Client: The target is a polymerase beta nucleotidyltransferase domain-containing protein from an Atribacteria bacterium: MKATAVYKKREEEILDKIVSLLKEDIKPNRILLFGSRAVGKYNPGSDFDIAVDGKKIDVRRMRELKEKLEEVLGLHKVDIIFLESVDKEFENIILRRGKILYERCT

My starting binder is a nanobody: QVQLVESGGGLVQAGGSLRLSCAASGYTYSIYFYGWFRQAPGKEREGVAAMLTVSGTTLYADSVKGRFTISRDKGKNTVYLQMDSLKPEDTATYYCAAVSLDSGGPQYDHWGQGTQVTVSS

Predicted complex (target, then binder):
């Protein structure tokens, strides 16, 4: 029980930092958490699956962004996908089952 | 630079199973998303299943959830689609596709040639 609360607080701290970096570098409309962490079927070592509603960045910028994220993530890894890069069916599934971490007020 | 080759299609009776394979070759290190798509005559191509390469997270179209399973061989660059409880409406050409970091576009950059799946009633 104490361990669960510690893991959840650390998760929230990591997610806040991820959101801050993505907002700065990508300026997205929305950022969502999906995958096992979004549905509560994860272990403390699970990676972060992040979906971005925003313009896809090029490979050089993505590598730079991931370097910044490594400083935040410790041993965790992140998958970042852009919703515009997946077909409509998968986009709909992510939007339905994902957890919104950030949404621009427009 | 990346080549995808599908195999495993064929004719099967309704209720049957098939396993599709997608062998990836070339510069596959940068691939972060694999997808299976299908297209029946006169219809638009639709997504069926997808997998993220780092986490292994899977996504399924509602029409196939519980019947199809996407998986990947960790030692090889091969992605599979196990199709169980097949229905005539699953009849289509099935395509493997991938998204890589090297692509400049918003869509899947690499596509296979397709493999035909025909489900008879």
């Amino acid at each position: 029980m104490k361990a669960t609360a510690v893991y959840k607080k650390r998760e929230e701290e990591i997610l806040d930092k991820i959101v801050s970096l993505l907002k700065e570098d990508i300026k997205p409309n929305r950022i969502l958490l999906f995958g096992s962490r979004a549905v509560g079927k994860y272990n403390p070592g699970s990676d972060f699956d992040i979906a971005v509603d925003g313009k896809k960045i090029d490979v050089r910028r993505m590598r730079e962004l991931k370097e910044k994220l490594e400083e935040v993530l410790g041993l965790h890894k992140v998958d970042i996908i852009f919703l515009e890069s997946v077909d409509k069916e998968f986009e709909n599934i992510i939007l339905r089952r994902g957890k919104i971490l950030y949404e621009r007020c427009t | 630079q990346v080549q995808l080759v599908e195999s495993g299609g064929g004719l099967v009776q309704a209720g049957g199973s098939l396993r599709l394979s997608c062998a990836a070759s070339g510069y596959t290190y940068s691939i972060y998303f694999y997808g299976w798509f299908r297209q029946a005559p006169g219809k638009e191509r639709e997504g069926v299943a997808a997998m993220l390469t780092v986490s292994g997270t899977t996504l399924y179209a509602d029409s196939v959830k519980g019947r199809f399973t996407i998986s990947r061989d960790k030692g090889k660059n091969t992605v599979y689609l196990q199709m169980d409880s097949l229905k005539p409406e699953d009849t289509a050409t099935y395509y493997c596709a991938a998204v890589s970091l090297d692509s400049g576009g918003p869509q899947y950059d690499h596509w296979g040639q397709g493999t035909q799946v025909t489900v008879s009633s």

Where does it sit?

Consultant: All structures and binding outcomes here are computed predictions, not measurements. Numbering is sequential along each chain, without an antibody scheme. The binder's CDR2 covers the target's Phe34, Asp49, Asp79 and Ile81 and reaches its helix bearing Phe90 and Ile94. CDR1 meets target Ile81 and Val86, while CDR3 lies near target Lys56 and Ser85.

Client: Binder Gln107 hydrogen-bonds to the backbone of target Glu84. Is Q107T predicted to be the better binder?

Consultant: No, it is predicted comparable, so the baseline stays. The shorter threonine only grazes target Glu84 and Ser85, while binder Tyr108 gains contact with target Val86 and Asp87. The glutamine's bond seems dispensable.

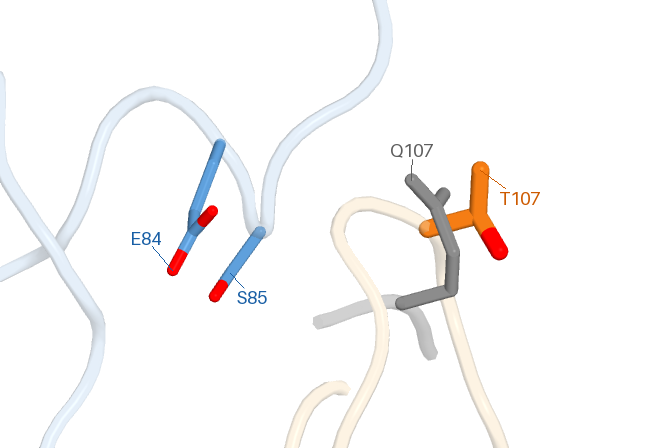
Q107T beside target Glu84 and Ser85, with the old side chain gray, the new one orange and target residues blue. Dashes in these pictures mark polar contacts in a single prediction; some don't hold up in repeat predictions, and the text doesn't count them.

Client: Binder Ser55 hydrogen-bonds to target Asp49 and Asp79, and binder Asp102 skims target Val59 and Arg63. True or false: S55R with D102W weakens binding.

Consultant: True, predicted binding is far weaker, and no reliable placement emerges. Despite its complementary charge, arginine may be too long for the serine's spot, though the tryptophan could also be responsible.

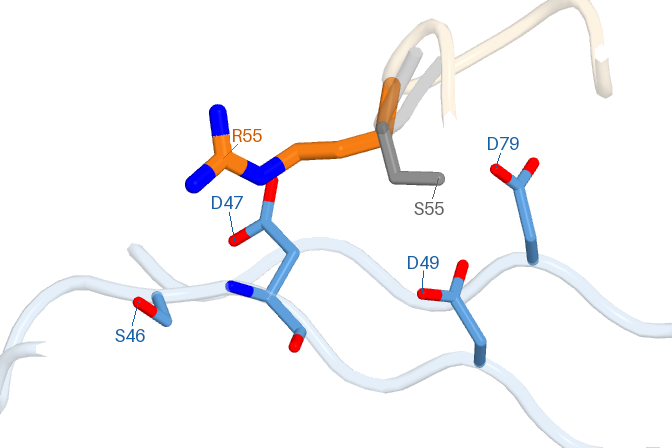
S55R with target Asp47, Asp49 and Asp79.

Client: Binder Val54 rests against target Lys77 and Asp79, and binder Leu101 just reaches target Val59 and Met62. Should V54I with L101W be avoided?

Consultant: No, the pair boosts predicted binding and becomes the baseline. Ile54 keeps the same partners, while Trp101 lies against target Val59, Met62 and Lys66. Its broad ring plausibly covers greasy helix surface that leucine hardly reached, but neither swap is tried alone.

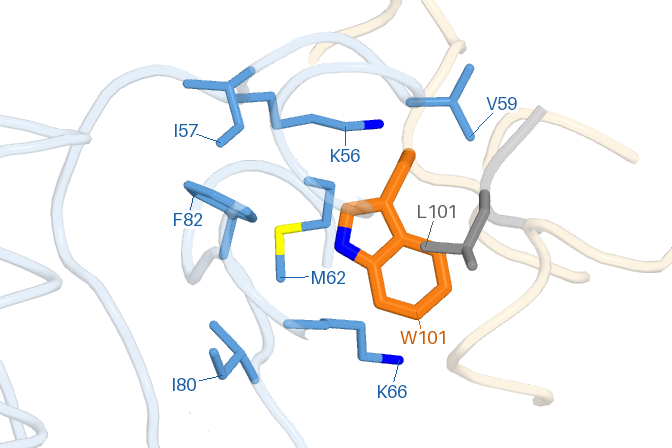
L101W with target Val59, Met62 and Lys66.

Client: Binder Thr53 makes slight contact with target Asp79. Is T53G something I'd regret ordering?

Consultant: Not really; predicted binding is about the same, and the baseline stands. Glycine also brushes that aspartate, and some CDR3 contacts rearrange. The threonine side chain apparently contributes little.

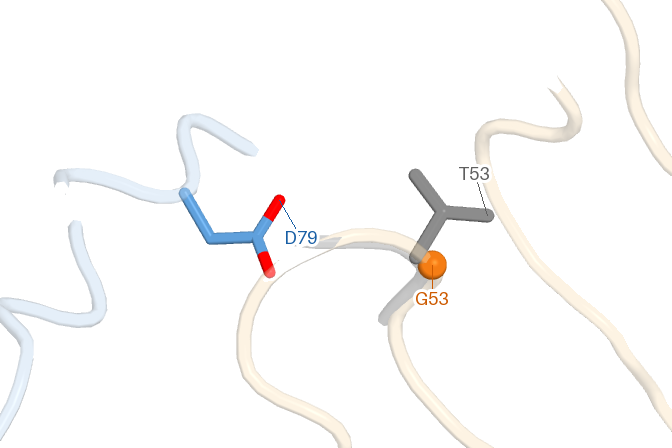
T53G beside target Asp79.

Client: Binder Leu52 nestles among target Phe34, Asp49, Asp79 and Ile81. Does L52F reduce affinity?

Consultant: Yes, it reduces predicted affinity. Phenylalanine keeps those partners except Asp49, and binder Ser100 loses a backbone hydrogen bond to target Lys56. A rigid ring may fit this space less well.

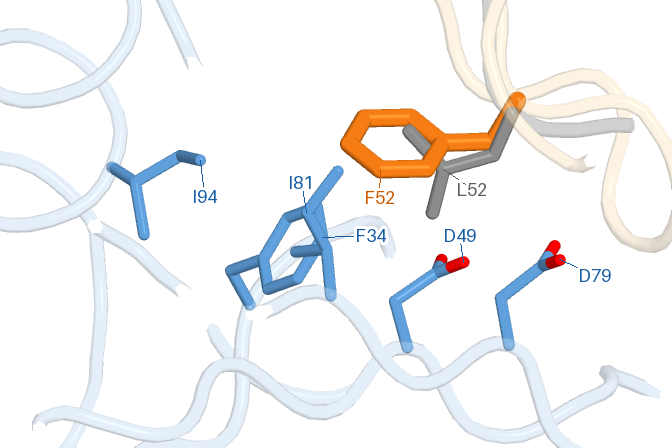
L52F among target Phe34, Asp49, Asp79 and Ile81.

Client: Binder Tyr29 has no lasting target contact, and binder Ala50 touches target Phe90. Is Y29N with A50S predicted to be better?

Consultant: No, predicted worse. Asn29 makes no lasting contact either, and Ser50 still meets the phenylalanine. A hydroxyl may suit that nonpolar ring poorly, or losing the tyrosine may unsettle CDR1.

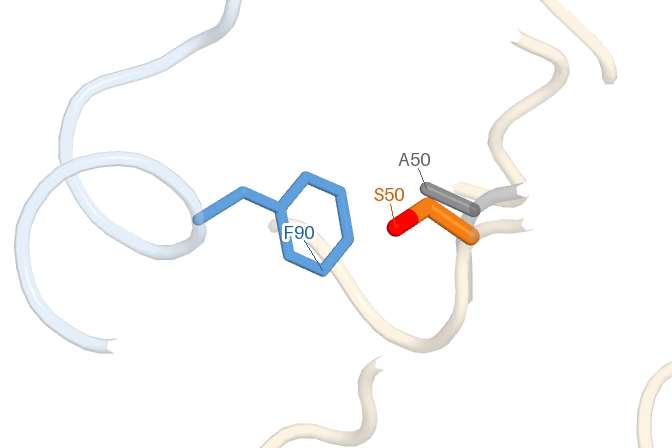
A50S beside target Phe90.

Client: Binder Tyr32 leans on target Ile81, and binder Gln107 now lies against target Ser85. True or false: Y32N with Q107R weakens binding.

Consultant: False, predicted binding strengthens, and both swaps join the baseline. Asn32 hydrogen-bonds to the backbone of target Ile80. Arg107 stretches along target Ser85, Val86 and Asp87, bonding to the Val86 backbone. Either new link to the target's main chain could explain the gain.

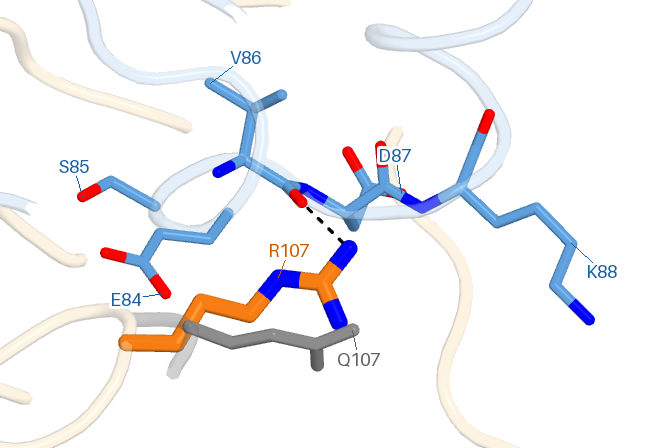
Q107R with target Ser85, Val86 and Asp87.

Client: Binder Leu52 touches target Phe34, Asp79 and Ile81, and binder Arg107 has that backbone bond. Should L52Y with R107K be avoided?

Consultant: Yes, predicted binding drops. Tyr52 adds contact with target Asp49, but binder Ser55 loses its hydrogen bonds to target Asp79, and Lys107 only skims target Glu84 and Ser85. The ring may crowd its neighbours, or lysine may lack arginine's hydrogen-bonding reach.

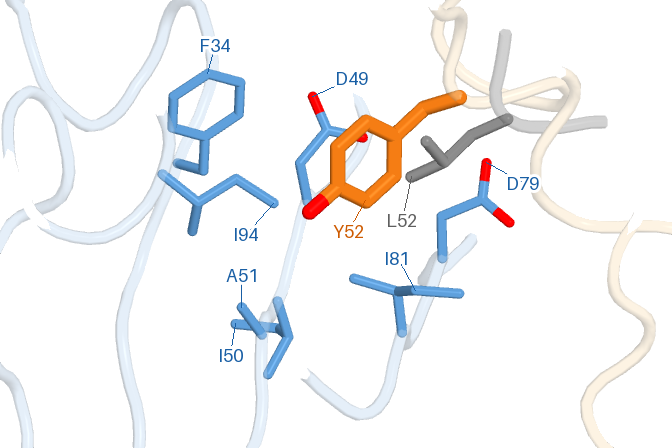
L52Y among target Phe34, Asp49, Asp79 and Ile81.

Client: Binder Leu59 sits against target Phe90 and Ile94. Would I regret ordering L59A?

Consultant: Probably; predicted binding gets much worse, with no dependable picture of the complex. Alanine is presumably too short to cover that hydrophobic patch.

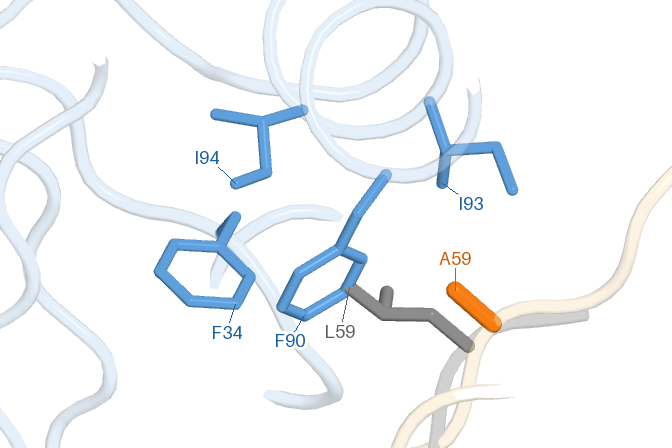
L59A near target Phe90 and Ile94.

Client: Does L59E, replacing the same leucine against target Phe90 and Ile94, reduce affinity?

Consultant: Yes, predicted affinity falls sharply, and the binder's position is again uncertain. Glutamate has the length but would put a charge against greasy side chains. Together, these designs suggest a need for nonpolar bulk.

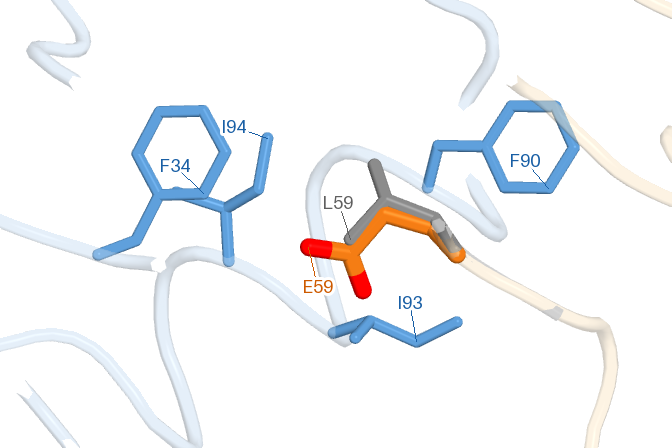
L59E laid onto the earlier design's pose, near target Phe90 and Ile94.

Client: Binder Val99 lightly touches target Lys56 and Ser85. Is V99G predicted to be the better binder?

Consultant: No, predicted worse. Glycine keeps no consistent contact, and binder Ala61 leaves target Glu89. Such small changes hardly explain the result; perhaps valine helps hold CDR3 in shape.

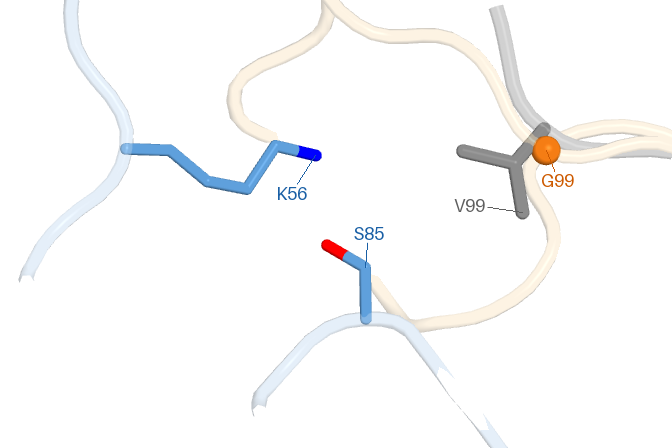
V99G near target Lys56 and Ser85.

Client: Binder Ser55 bonds to target Asp49 and Asp79, and binder Tyr108 rests on target Val86 and Asp87. True or false: S55Y with Y108F weakens binding.

Consultant: True, it is predicted to be far weaker. Tyr55 keeps the backbone bond to target Asp79 but loses both side-chain bonds, while Phe108 meets target Asp87 and Phe90. The binder shifts, and its Asn32 and Phe33 lose their holds. Bulk at position 55 is a plausible cause, though it isn't isolated.

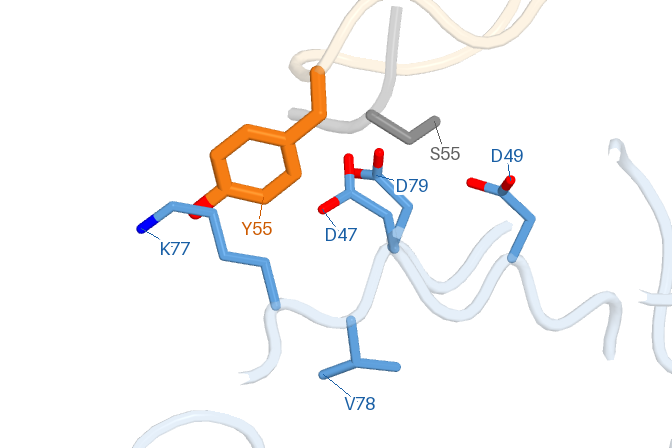
S55Y with target Asp49, Lys77 and Asp79.

Client: Binder Asn32 hydrogen-bonds to the backbone of target Ile80, and binder Thr57 to target Asp49. Should N32L with T57V be avoided?

Consultant: Yes, predicted binding drops steeply. The binder repositions, with Leu32 against target Phe34 and Asp79, and Val57 against target Val39. The replacements are similar in size but have no hydrogen-bonding side chains, so one or both bonds probably help set the orientation.

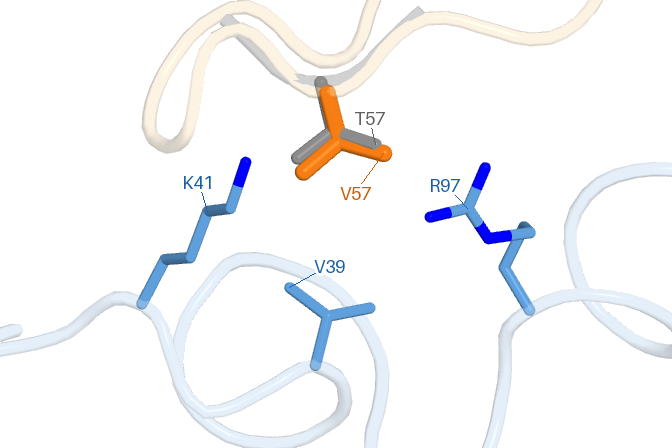
T57V with the old binder laid onto the new pose, near target Val39, Lys41 and Arg97.

Client: Back to binder Leu52, among target Phe34, Asp79 and Ile81. Would I regret L52R?

Consultant: Probably; binding is predicted to be far worse, and no convincing arrangement appears. Even with aspartates nearby, a long charged side chain likely clashes with the nonpolar part of this site.

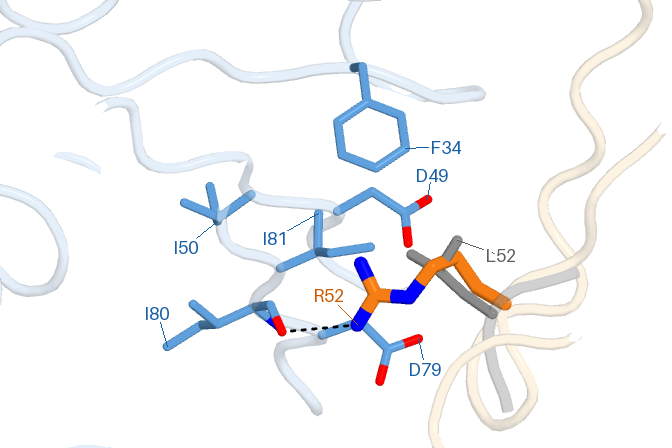
L52R with target Phe34, Asp49, Asp79 and Ile81.

Client: With that leucine in the same spot and binder Tyr108 on target Val86 and Asp87, does L52I with Y108G reduce affinity?

Consultant: Yes, predicted affinity falls a long way, leaving no trustworthy pose. Isoleucine branches closer to the backbone and may fit badly, while glycine removes a ring and may loosen CDR3. Either could be responsible.

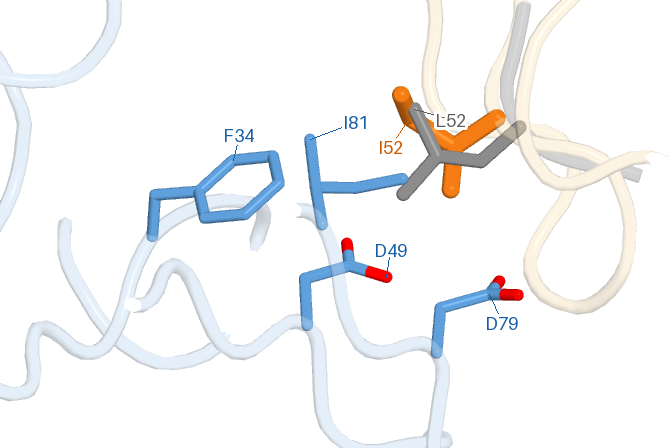
L52I among target Phe34, Asp49, Asp79 and Ile81.

Client: Binder Ala50 touches target Phe90. Is A50M predicted to be the better binder?

Consultant: Yes, predicted better, and it enters the baseline. Methionine meets the same ring, and its longer, flexible nonpolar chain probably fills the space more fully. The gain comes despite a few lost contacts, including the salt bridge from binder Asp62 to target Arg96.

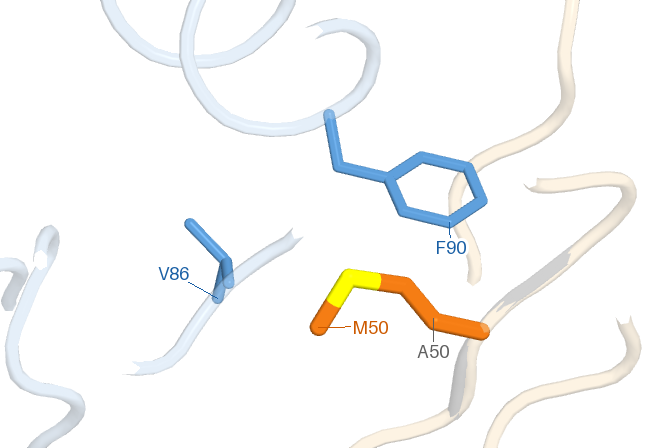
A50M with target Val86 and Phe90.

Client: Binder Phe33 lies across target Ile81, Ser85 and Val86, and binder Asp102 grazes target Val59 and Arg63. True or false: F33M with D102Y weakens binding.

Consultant: True, predicted binding is much weaker. Met33 retains only target Val86, Tyr102 touches target Val59, and binder Leu52 loses target Ile81. The flat phenylalanine ring may hold this patch together, although both designs with an aromatic residue at 102 also fare badly.

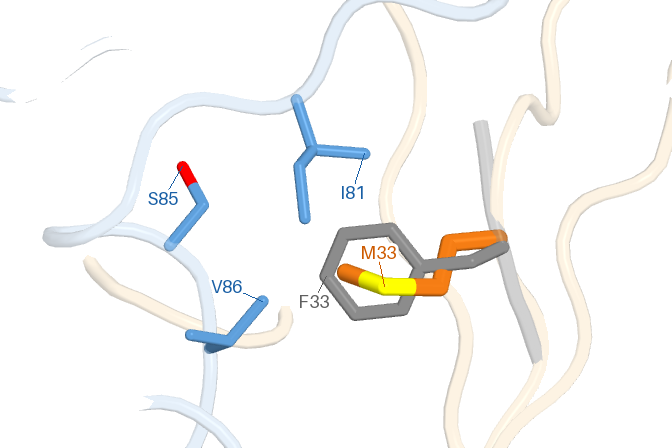
F33M with target Ile81, Ser85 and Val86.

Client: Which design comes out best overall?

Consultant: The one carrying Y32N, A50M, V54I, L101W and Q107R. It is predicted to bind far better than the start, with moderate confidence in its interface.

Its sequence is: QVQLVESGGGLVQAGGSLRLSCAASGYTYSINFYGWFRQAPGKEREGVAMMLTISGTTLYADSVKGRFTISRDKGKNTVYLQMDSLKPEDTATYYCAAVSWDSGGPRYDHWGQGTQVTVSS

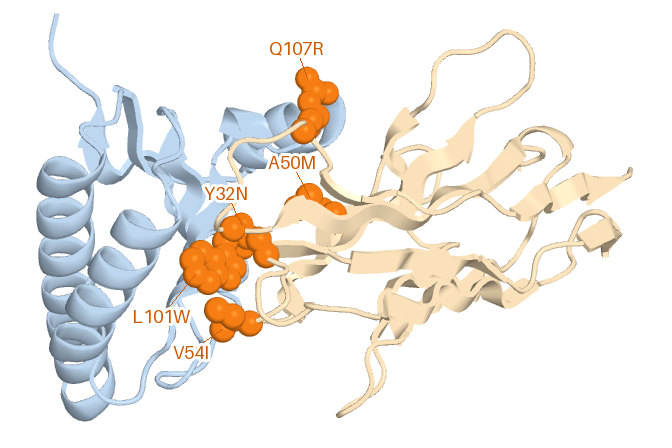
The whole final complex, with the target pale blue, the binder pale orange and side chains that differ from the start as orange spheres.

Client: What does this target want from a binder?

Consultant: The predictions favor a hydrophobic core. Binder Met50 and Leu59 cover target Phe90, and binder Leu52 fits against target Phe34 and Ile81. These positions have the clearest support, from single swaps.

Paired swaps suggest keeping binder Phe33 over target Ile81 and Val86, and a large ring at binder 101 against target Met62 and Lys66, alongside binder Ile54. They also favor small hydrogen-bonding side chains: binder Ser55 and Thr57 at the target's Asp49 and Asp79 pair, and binder Asn32 at the target's Ile80 backbone. Binder Arg107 is less certain, as its contacts don't persist in the final model.

On the binder, the predictions argue against rings at 52, charge at 52 or 59, shrinking 59 or 99, and, more tentatively, bulk at 55 or loss of the polar groups at 32 and 57.